# Reading a designed interface on a Sel1 repeat protein, mutation by mutation

The target is a Sel1 repeat family protein, and the sequence used here may be only one domain of it. Sel1 repeats are pairs of short helices that stack into a curved scaffold, often one that other proteins dock onto. The binder is a 94-residue minibinder whose contacts come from three helices and a loop. No affinity has been measured for any design here: the structures and the binding outcomes are all computed predictions.

Target sequence: MAMPRELFWRLRARLTYAVARRLMGWPWLVRQPRAWQWMQGQFSRMANLGDVAAQSFYGHLLLFRGQGLGAREEGLRLLRLAATGGDAKAAYQIGVQSLKGDTRHAADAQEAARYWGQAAEAGHPLAARKLVELYRSGGPGLPPDESQAARYETRARQLGL

Starting binder sequence: MSEEERRARISKKRRRIFRRVGRAFRRLMRRVAKEGSKLSPAARLILEEVKDLYLFVYAEGEDDPDLEELEDEFFDKLRLFLEILEREEEKKDD

Folding the sequences together gives this model.
Amino acid sequence: MAMPRELFWRLRARLTYAVARRLMGWPWLVRQPRAWQWMQGQFSRMANLGDVAAQSFYGHLLLFRGQGLGAREEGLRLLRLAATGGDAKAAYQIGVQSLKGDTRHAADAQEAARYWGQAAEAGHPLAARKLVELYRSGGPGLPPDESQAARYETRARQLGL
Amino acid sequence: MSEEERRARISKKRRRIFRRVGRAFRRLMRRVAKEGSKLSPAARLILEEVKDLYLFVYAEGEDDPDLEELEDEFFDKLRLFLEILEREEEKKDD
């Protein structure tokens, strides 16, 4: 074989990730504990290799379907990595979670505005619309700012709203 | 009602919903695919979220207490996708 070992293992990880993603469309299989564990292992591996799309997907999966507090924190960690990698969906979701807060993190509208701004500039239409509302009302740590609200109203129209 | 009975009823209801929504959703995705080479980047991004939410809402999990909220988000994002698509079709007609 002429391929480096590292390239081979990365190709295998990508193929098994693709298989696992396709198998999620089969609810009967998702209900099998061993199959479900295997699928999550493939998502985790691809995310840990730095694949931004996998970080976004698995981060959302853990956030919405994960079990226990550890799953939520790992999901948020992956979503922040994906947002840093330019994923608009992850940035949008971090903004949602920042504004909502939880028992461990107070609601933070400044952080929400930062991530939603990133998402809106990356083309997320709902993030732009949410920012209009947020900048008009203000929130925890964020005073109202009509200039920014107008900016994102224009952005939302550019994105089809 | 026993805890096992309650979980079985919830799981059975979810499978019924999954089958109904799945058929309608697949029909919609086929229609979108026939027209989909011209989706705007914004429409495509929301569509990706709708597809992922469909998987998350309708994957079988007996330990997720917030299923209704995720279902609501799925339908809200689907409505948003259709709204964007409709507006973009109007712009082409003008």

The target's site has two characters. One is greasy: Met24, Phe57, Leu61 and Phe64 at one end, Pro125, Leu126, Leu159 and Leu161 at the other. The other is positively charged: Arg21, Arg31, Arg65, Lys89, Lys100, Arg129 and Lys130. In the starting design, binder helix 2 runs through the middle, with Phe56 among the target's greasy residues and several acids near its basic ones. Helix 3 covers Phe64, Leu126 and Leu161.

## The loop, and helix 2 across the middle

The first mutant changes Asp64 to Ser, in the loop between helices 2 and 3. If this binder is edited this way, it is predicted to bind the target just as strongly, so the baseline stays. Asp64 forms a salt bridge with target Arg65. Ser64 has no charge and makes no steady contact, while binder Glu60 now rests against Arg65. That neighbor may make up for the lost charge pair.

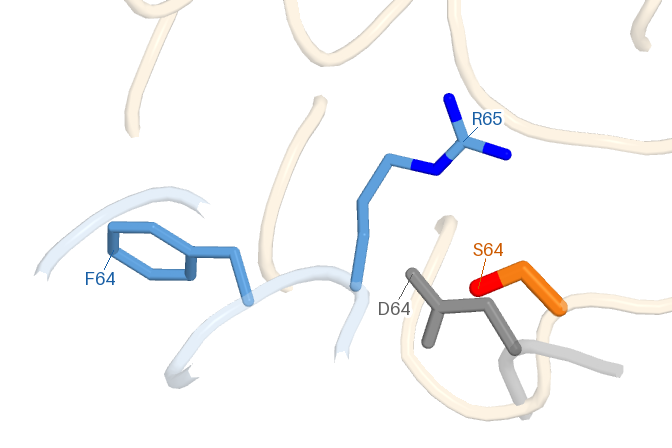
Asp64 to Ser beside target Phe64 and Arg65, with the old side chain gray, the new one orange and the target's residues blue. These views use one predicted model apiece and draw its polar contacts as dashes; some don't hold up in repeat predictions, and the text doesn't count them.

Next comes Glu48 to Ser, on helix 2. Of the two, baseline and mutant, the better predicted binder is neither, and the baseline is kept. Glu48 pairs its negative charge with target Lys89. Ser48 is shorter and neutral but still hydrogen-bonds to that lysine. Keeping a polar link may be enough here.

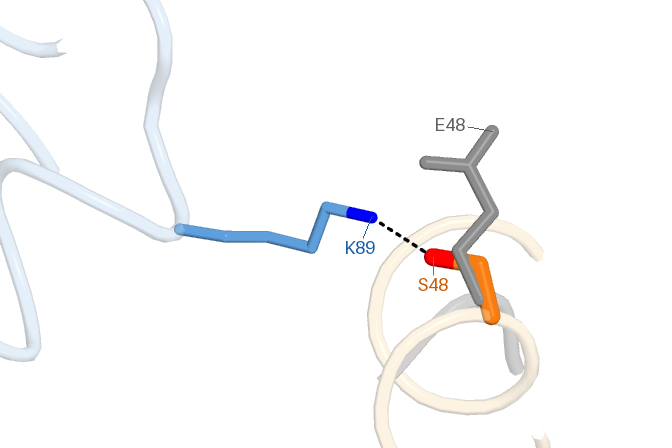
Glu48 to Ser, drawn with target Lys89.

The next mutant carries two mutations, Tyr58 to Glu near the end of helix 2 and Glu73 to Asn on helix 3. Their combined effect on binding is predicted to be positive, and both are carried forward into a new baseline. Tyr58 only grazes target Pro27. Glu58 sits firmly against it, and its backbone hydrogen-bonds to Arg31. Residue 73 goes from no steady contact to a light touch on Phe64. Elsewhere, Phe56 reaches Met24 and Glu60 forms a salt bridge with Arg65. An acid plausibly suits this arginine-rich corner better than a tyrosine, but the two mutations are never separated, so neither can claim the gain.

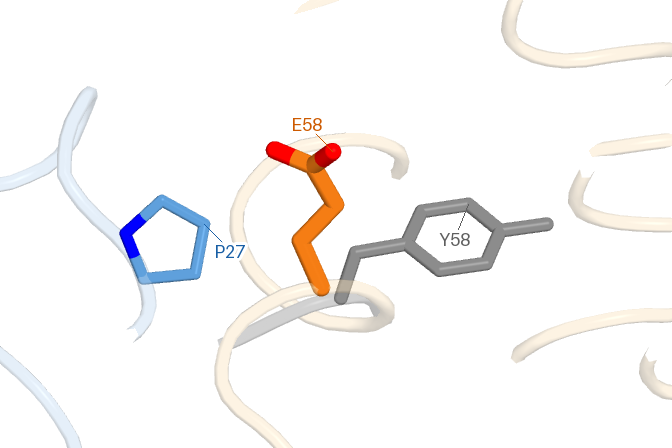
Tyr58 to Glu, drawn with target Pro27.

Phe56 to Leu tests the large aromatic in the middle of helix 2. With this mutation alone, the binder is predicted to hold the target far less firmly, and the baseline stands. Phe56 touches target Met24, Phe57, His60, Leu61, Phe64 and Arg65. Leu56 keeps only Phe64 and Arg65. Leucine is greasy too, but smaller and not aromatic, so it probably cannot fill the same space.

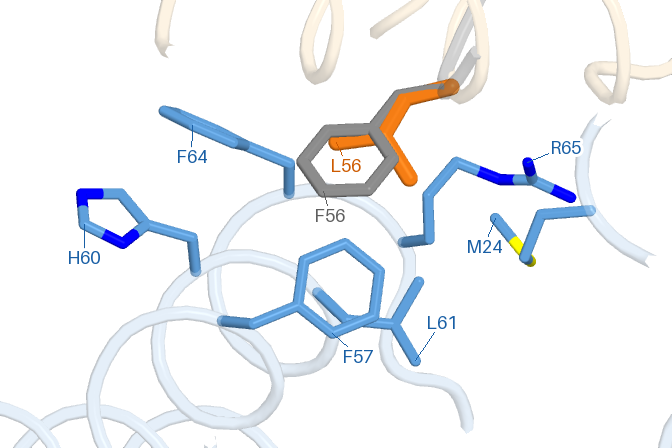
Phe56 to Leu among target Met24, Phe57, His60, Leu61, Phe64 and Arg65.

Another double mutant pairs Leu45 to Phe with Glu48 to Leu, one helical turn apart on helix 2. Its predicted affinity stands far below that of the baseline, which is retained. Phe45 touches more of the target than Leu45 did, adding Ala88, Gly123 and Pro125 to Lys89 and His124. Leu48, though, loses the salt bridge with Lys89, and binder Ala42 loses Pro125 and Leu159. The bulkier ring may disturb the fit around it, but the pair cannot be untangled.

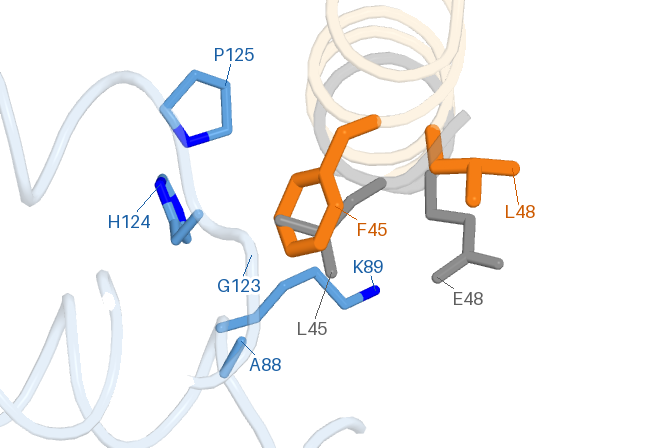
Leu45 to Phe and Glu48 to Leu, near target Ala88, Lys89, Gly123, His124 and Pro125.

## Helix 3 facing Phe64, and the far end of the site

Asn73 to Gln lengthens a helix 3 side chain by one carbon and keeps its amide. If the binder is edited this way, it is expected to bind just as strongly, and Asn73 stays. Asn73 only brushes target Phe64, whereas Gln73 lies against it and hydrogen-bonds to Gln93. Binder Glu69 also picks up Phe64 and Gln97. The contacts alone don't explain why these additions bring no predicted gain.

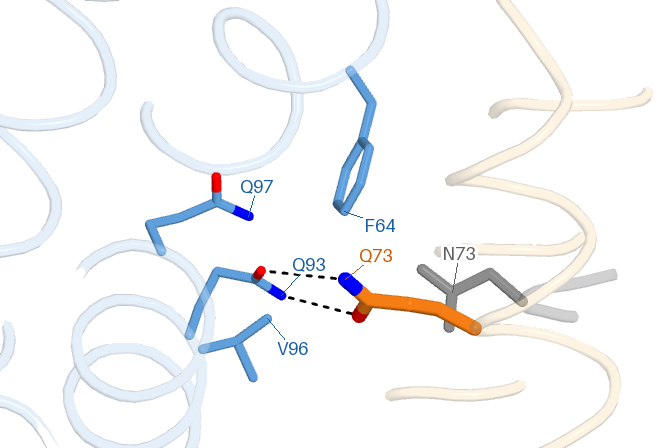
Asn73 to Gln, drawn with target Phe64, Gln93, Val96 and Gln97.

Leu45 to Phe returns, this time with Glu60 to Tyr in the loop. Of the two, the better predicted binder is the baseline, by a wide margin. Phe45 again gains Ala88 and Pro125. Tyr60 gives up Glu60's salt bridge with target Arg65 but touches Phe64 and Arg65 and hydrogen-bonds to their backbone. Meanwhile Ala42 loses Leu159, Glu49 loses His124 and Asp52 loses Phe57. Phe45 is common to both poor doubles, which makes its extra bulk suspect, though it is never tried alone.

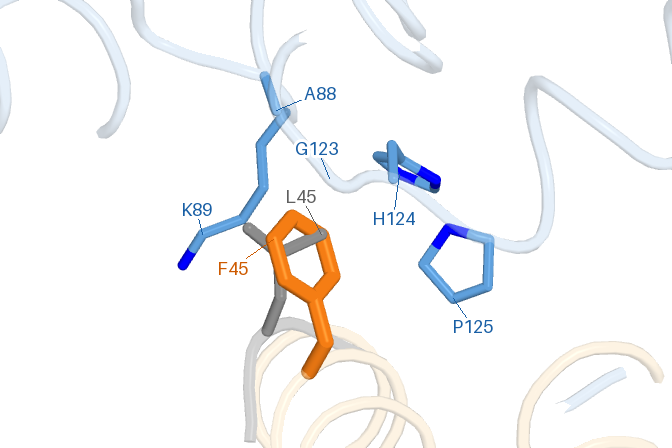
Leu45 to Phe, drawn with target Ala88, Lys89, Gly123, His124 and Pro125.

At the far end of helix 3, the next mutant combines Ile84 to Glu and Arg87 to Phe. The predicted effect on binding is strongly negative, and neither mutation is kept. Ile84 sits against target Pro125 and Leu161. Glu84 loses both and only grazes Leu159 and Gly160. Arg87 contacts Leu161 and hydrogen-bonds to its backbone; Phe87 rests on Gly160 instead. A charged side chain is a poor match for a greasy patch, so Glu84 is a likely contributor, but the pair leaves the blame shared.

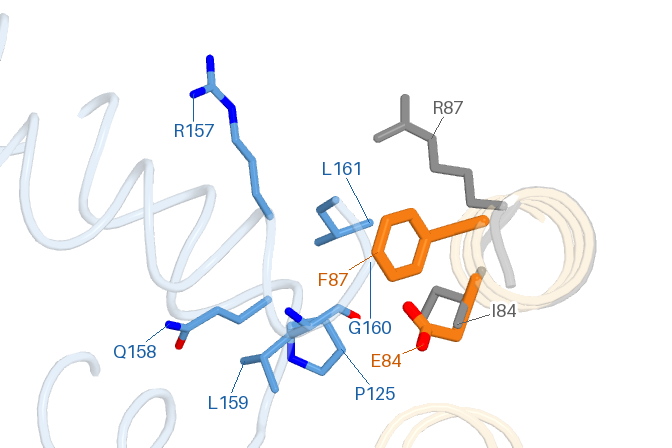
Ile84 to Glu and Arg87 to Phe, near target Pro125, Arg157, Gln158, Leu159, Gly160 and Leu161.

## Back to helix 2, at His124 and at Arg31

Leu45 to Ile is a gentler change at position 45. With it, the binder is predicted to hold the target just as firmly, and the baseline keeps Leu45. Leu45 lies against target Lys89 and His124, while Ile45 trades Lys89 for Gly123. The two side chains are equally greasy and about the same size, which probably explains the even result.

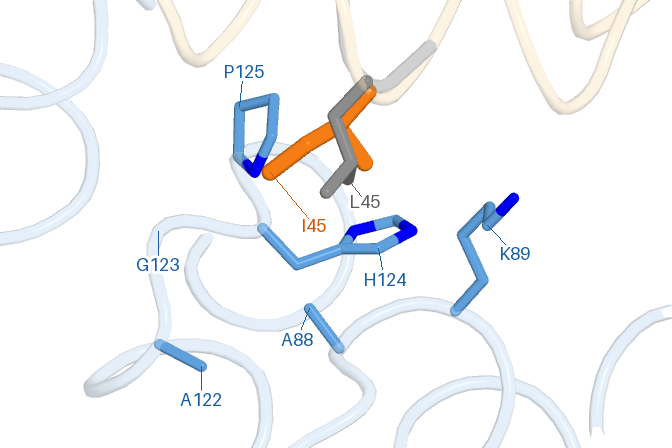
Leu45 to Ile, drawn with target Ala88, Lys89, Ala122, Gly123, His124 and Pro125.

Glu58 to Asp shortens one of the side chains carried forward earlier. Predicted affinity stands level with that of the baseline, so Glu58 remains. Glu58 touches target Pro27 and uses its backbone to hydrogen-bond to Arg31. Asp58 leaves Pro27 and forms a salt bridge with Arg31, while binder Glu60 switches its own salt bridge from Arg65 to Arg31. Both versions keep a negative charge near these arginines, which may be what matters.

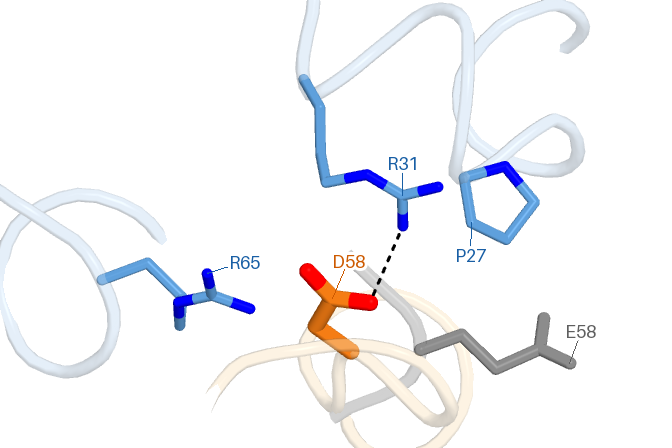
Glu58 to Asp, drawn with target Pro27, Arg31 and Arg65.

## Along helix 3

Leu80 to Ala trims a greasy side chain on helix 3. If the binder carries this mutation, it is predicted to bind the target more strongly, and Ala80 joins Glu58 and Asn73 in a new baseline. Leu80 touches target Leu126 and Leu161; Ala80 keeps only Leu126. Glu60 also loses its salt bridge with Arg65, although Phe56 regains a backbone hydrogen bond to that residue. The contact changes don't account for the gain. Perhaps the smaller side chain relieves crowding, but that is a guess.

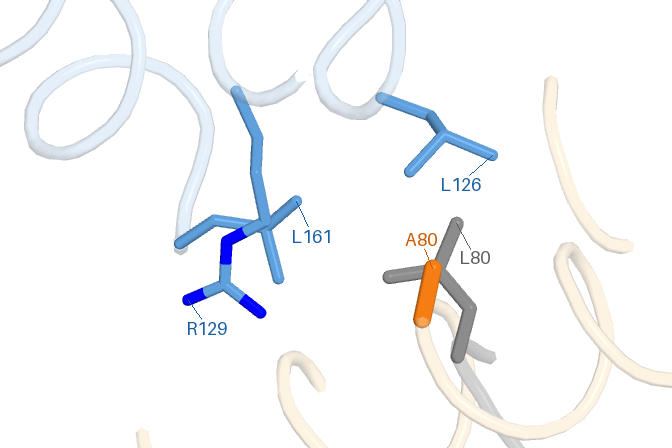
Leu80 to Ala, drawn with target Leu126, Arg129 and Leu161.

Asp72 to Glu sits on helix 3, away from the target. Of the two, the better predicted binder is neither, and Asp72 stays. Neither side chain makes a steady contact with the target, and both carry the same negative charge, so there is little reason to expect a difference.

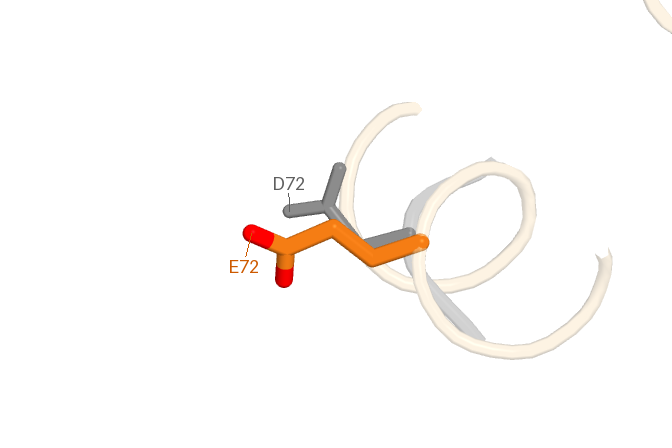
Asp72 to Glu, with no target residue close enough to be drawn.

Asp64 to Ser comes back, now alongside Leu70 to Ile on helix 3. The predicted effect of the pair is neutral, and the baseline is unchanged. In this baseline Asp64 has already lost its steady contact, and Ser64 only skims target Phe64 and Arg65. Leu70 and Ile70 both lie against Phe64. Swapping one greasy side chain for another of equal size plausibly preserves that contact.

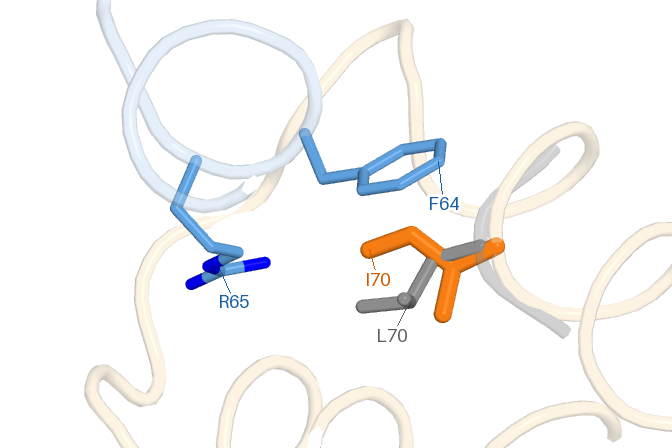
Leu70 to Ile, drawn with target Phe64 and Arg65.

## The edge near Leu159 and Leu161, and back to Lys89

The next mutant joins Ala42 to Gln on helix 2 with Arg87 to Met on helix 3. With both, the binder is predicted to hold the target just as firmly, and neither is adopted. Gln42 is larger and polar, yet it keeps Ala42's contacts with target Pro125 and Leu159. Met87 loses Arg87's contacts with Leu161 and only skims Gly160. Arg87 also sits near the like-charged Arg129, so losing it may cost little, though a small offset between the two mutations can't be excluded.

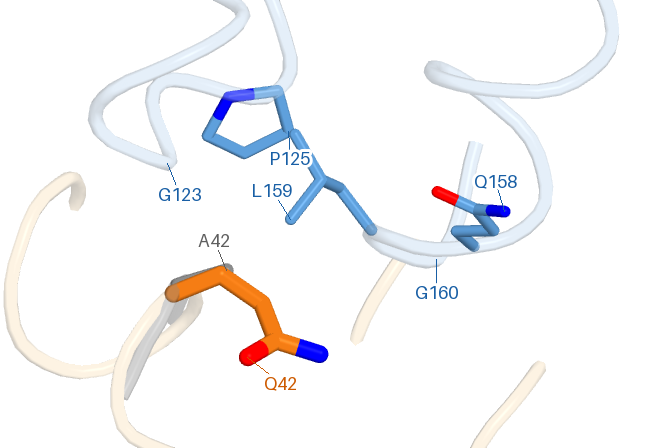
Ala42 to Gln, drawn with target Gly123, Pro125, Gln158, Leu159 and Gly160.

Arg87 to Lys keeps the positive charge at that position. Predicted affinity stands level with that of the baseline, which keeps Arg87. Both side chains touch target Leu161, hydrogen-bond to its backbone and lie near Arg129. With the same charge and the same contacts, an even result is unsurprising.

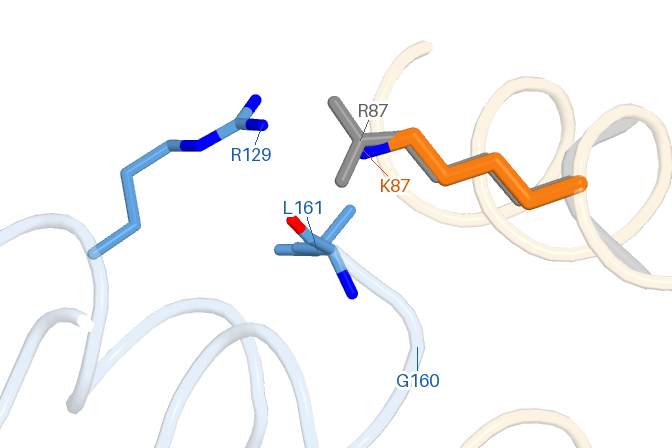
Arg87 to Lys, drawn with target Arg129, Gly160 and Leu161.

Glu48 to Ala and Leu70 to Arg make up another double mutant. If the binder is edited this way, it is predicted to bind less strongly, and the baseline holds. Ala48 loses the salt bridge with target Lys89 and only skims it. Arg70 still covers Phe64 and hydrogen-bonds to its backbone, but it brings a positive charge to a greasy contact close to Arg65. That may be unfavorable, yet the pair doesn't show which mutation costs more.

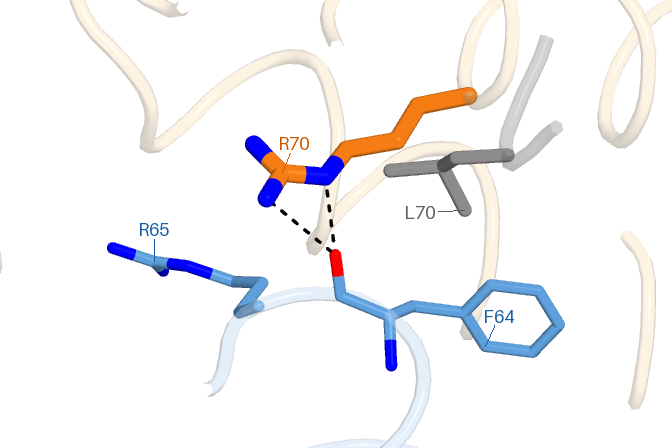
Leu70 to Arg, drawn with target Phe64 and Arg65.

## The best design and what this target wants

The overall best is the baseline with Glu58, Asn73 and Ala80, predicted to bind better than the starting design.

Final binder sequence: MSEEERRARISKKRRRIFRRVGRAFRRLMRRVAKEGSKLSPAARLILEEVKDLYLFVEAEGEDDPDLEELEDNFFDKLRAFLEILEREEEKKDD

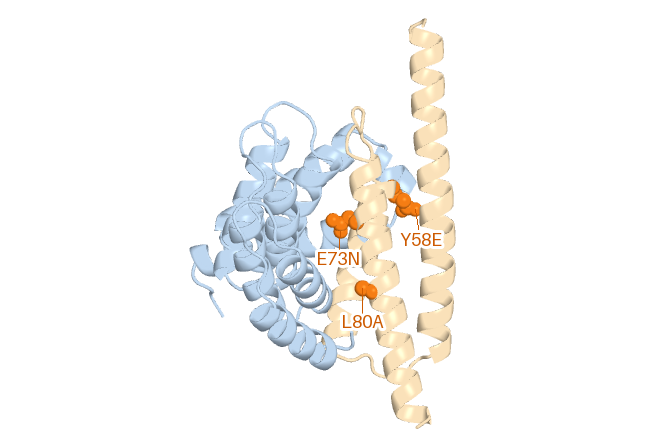
The whole final complex, target pale blue and binder pale orange, with the side chains that differ from the start as orange spheres.

The predictions favor a large aromatic at binder position 56, among target Met24, Phe57, His60, Leu61 and Phe64. This is the clearest lesson, because Phe56 to Leu is tested alone and costs a great deal.

Position 45, by Lys89 and His124, accepts Leu or Ile. Phe is best avoided there, with the caveat that it appears only in double mutants. Position 84 looks best kept greasy against Pro125 and Leu161, though Glu84 is tried only together with Phe87. Position 70 takes Leu or Ile against Phe64, while Arg there is doubtful.

Near Arg31 and Arg65, an acid at position 58 is favored: Glu and Asp score alike in prediction, and Glu arrives in an improved pair. At position 80, small Ala beats Leu, a reminder that more contact is not always better.

Other positions are more forgiving. Glu48 can become Ser by itself, but its greasy replacements appear only in weaker doubles. Position 87 accepts Lys, and Met when paired with Gln42. Positions 64, 72 and 73 tolerate the modest swaps tried from their baselines. For this target, the predictions favor guarding the aromatic center and the greasy far end first, then placing acids near the basic rim.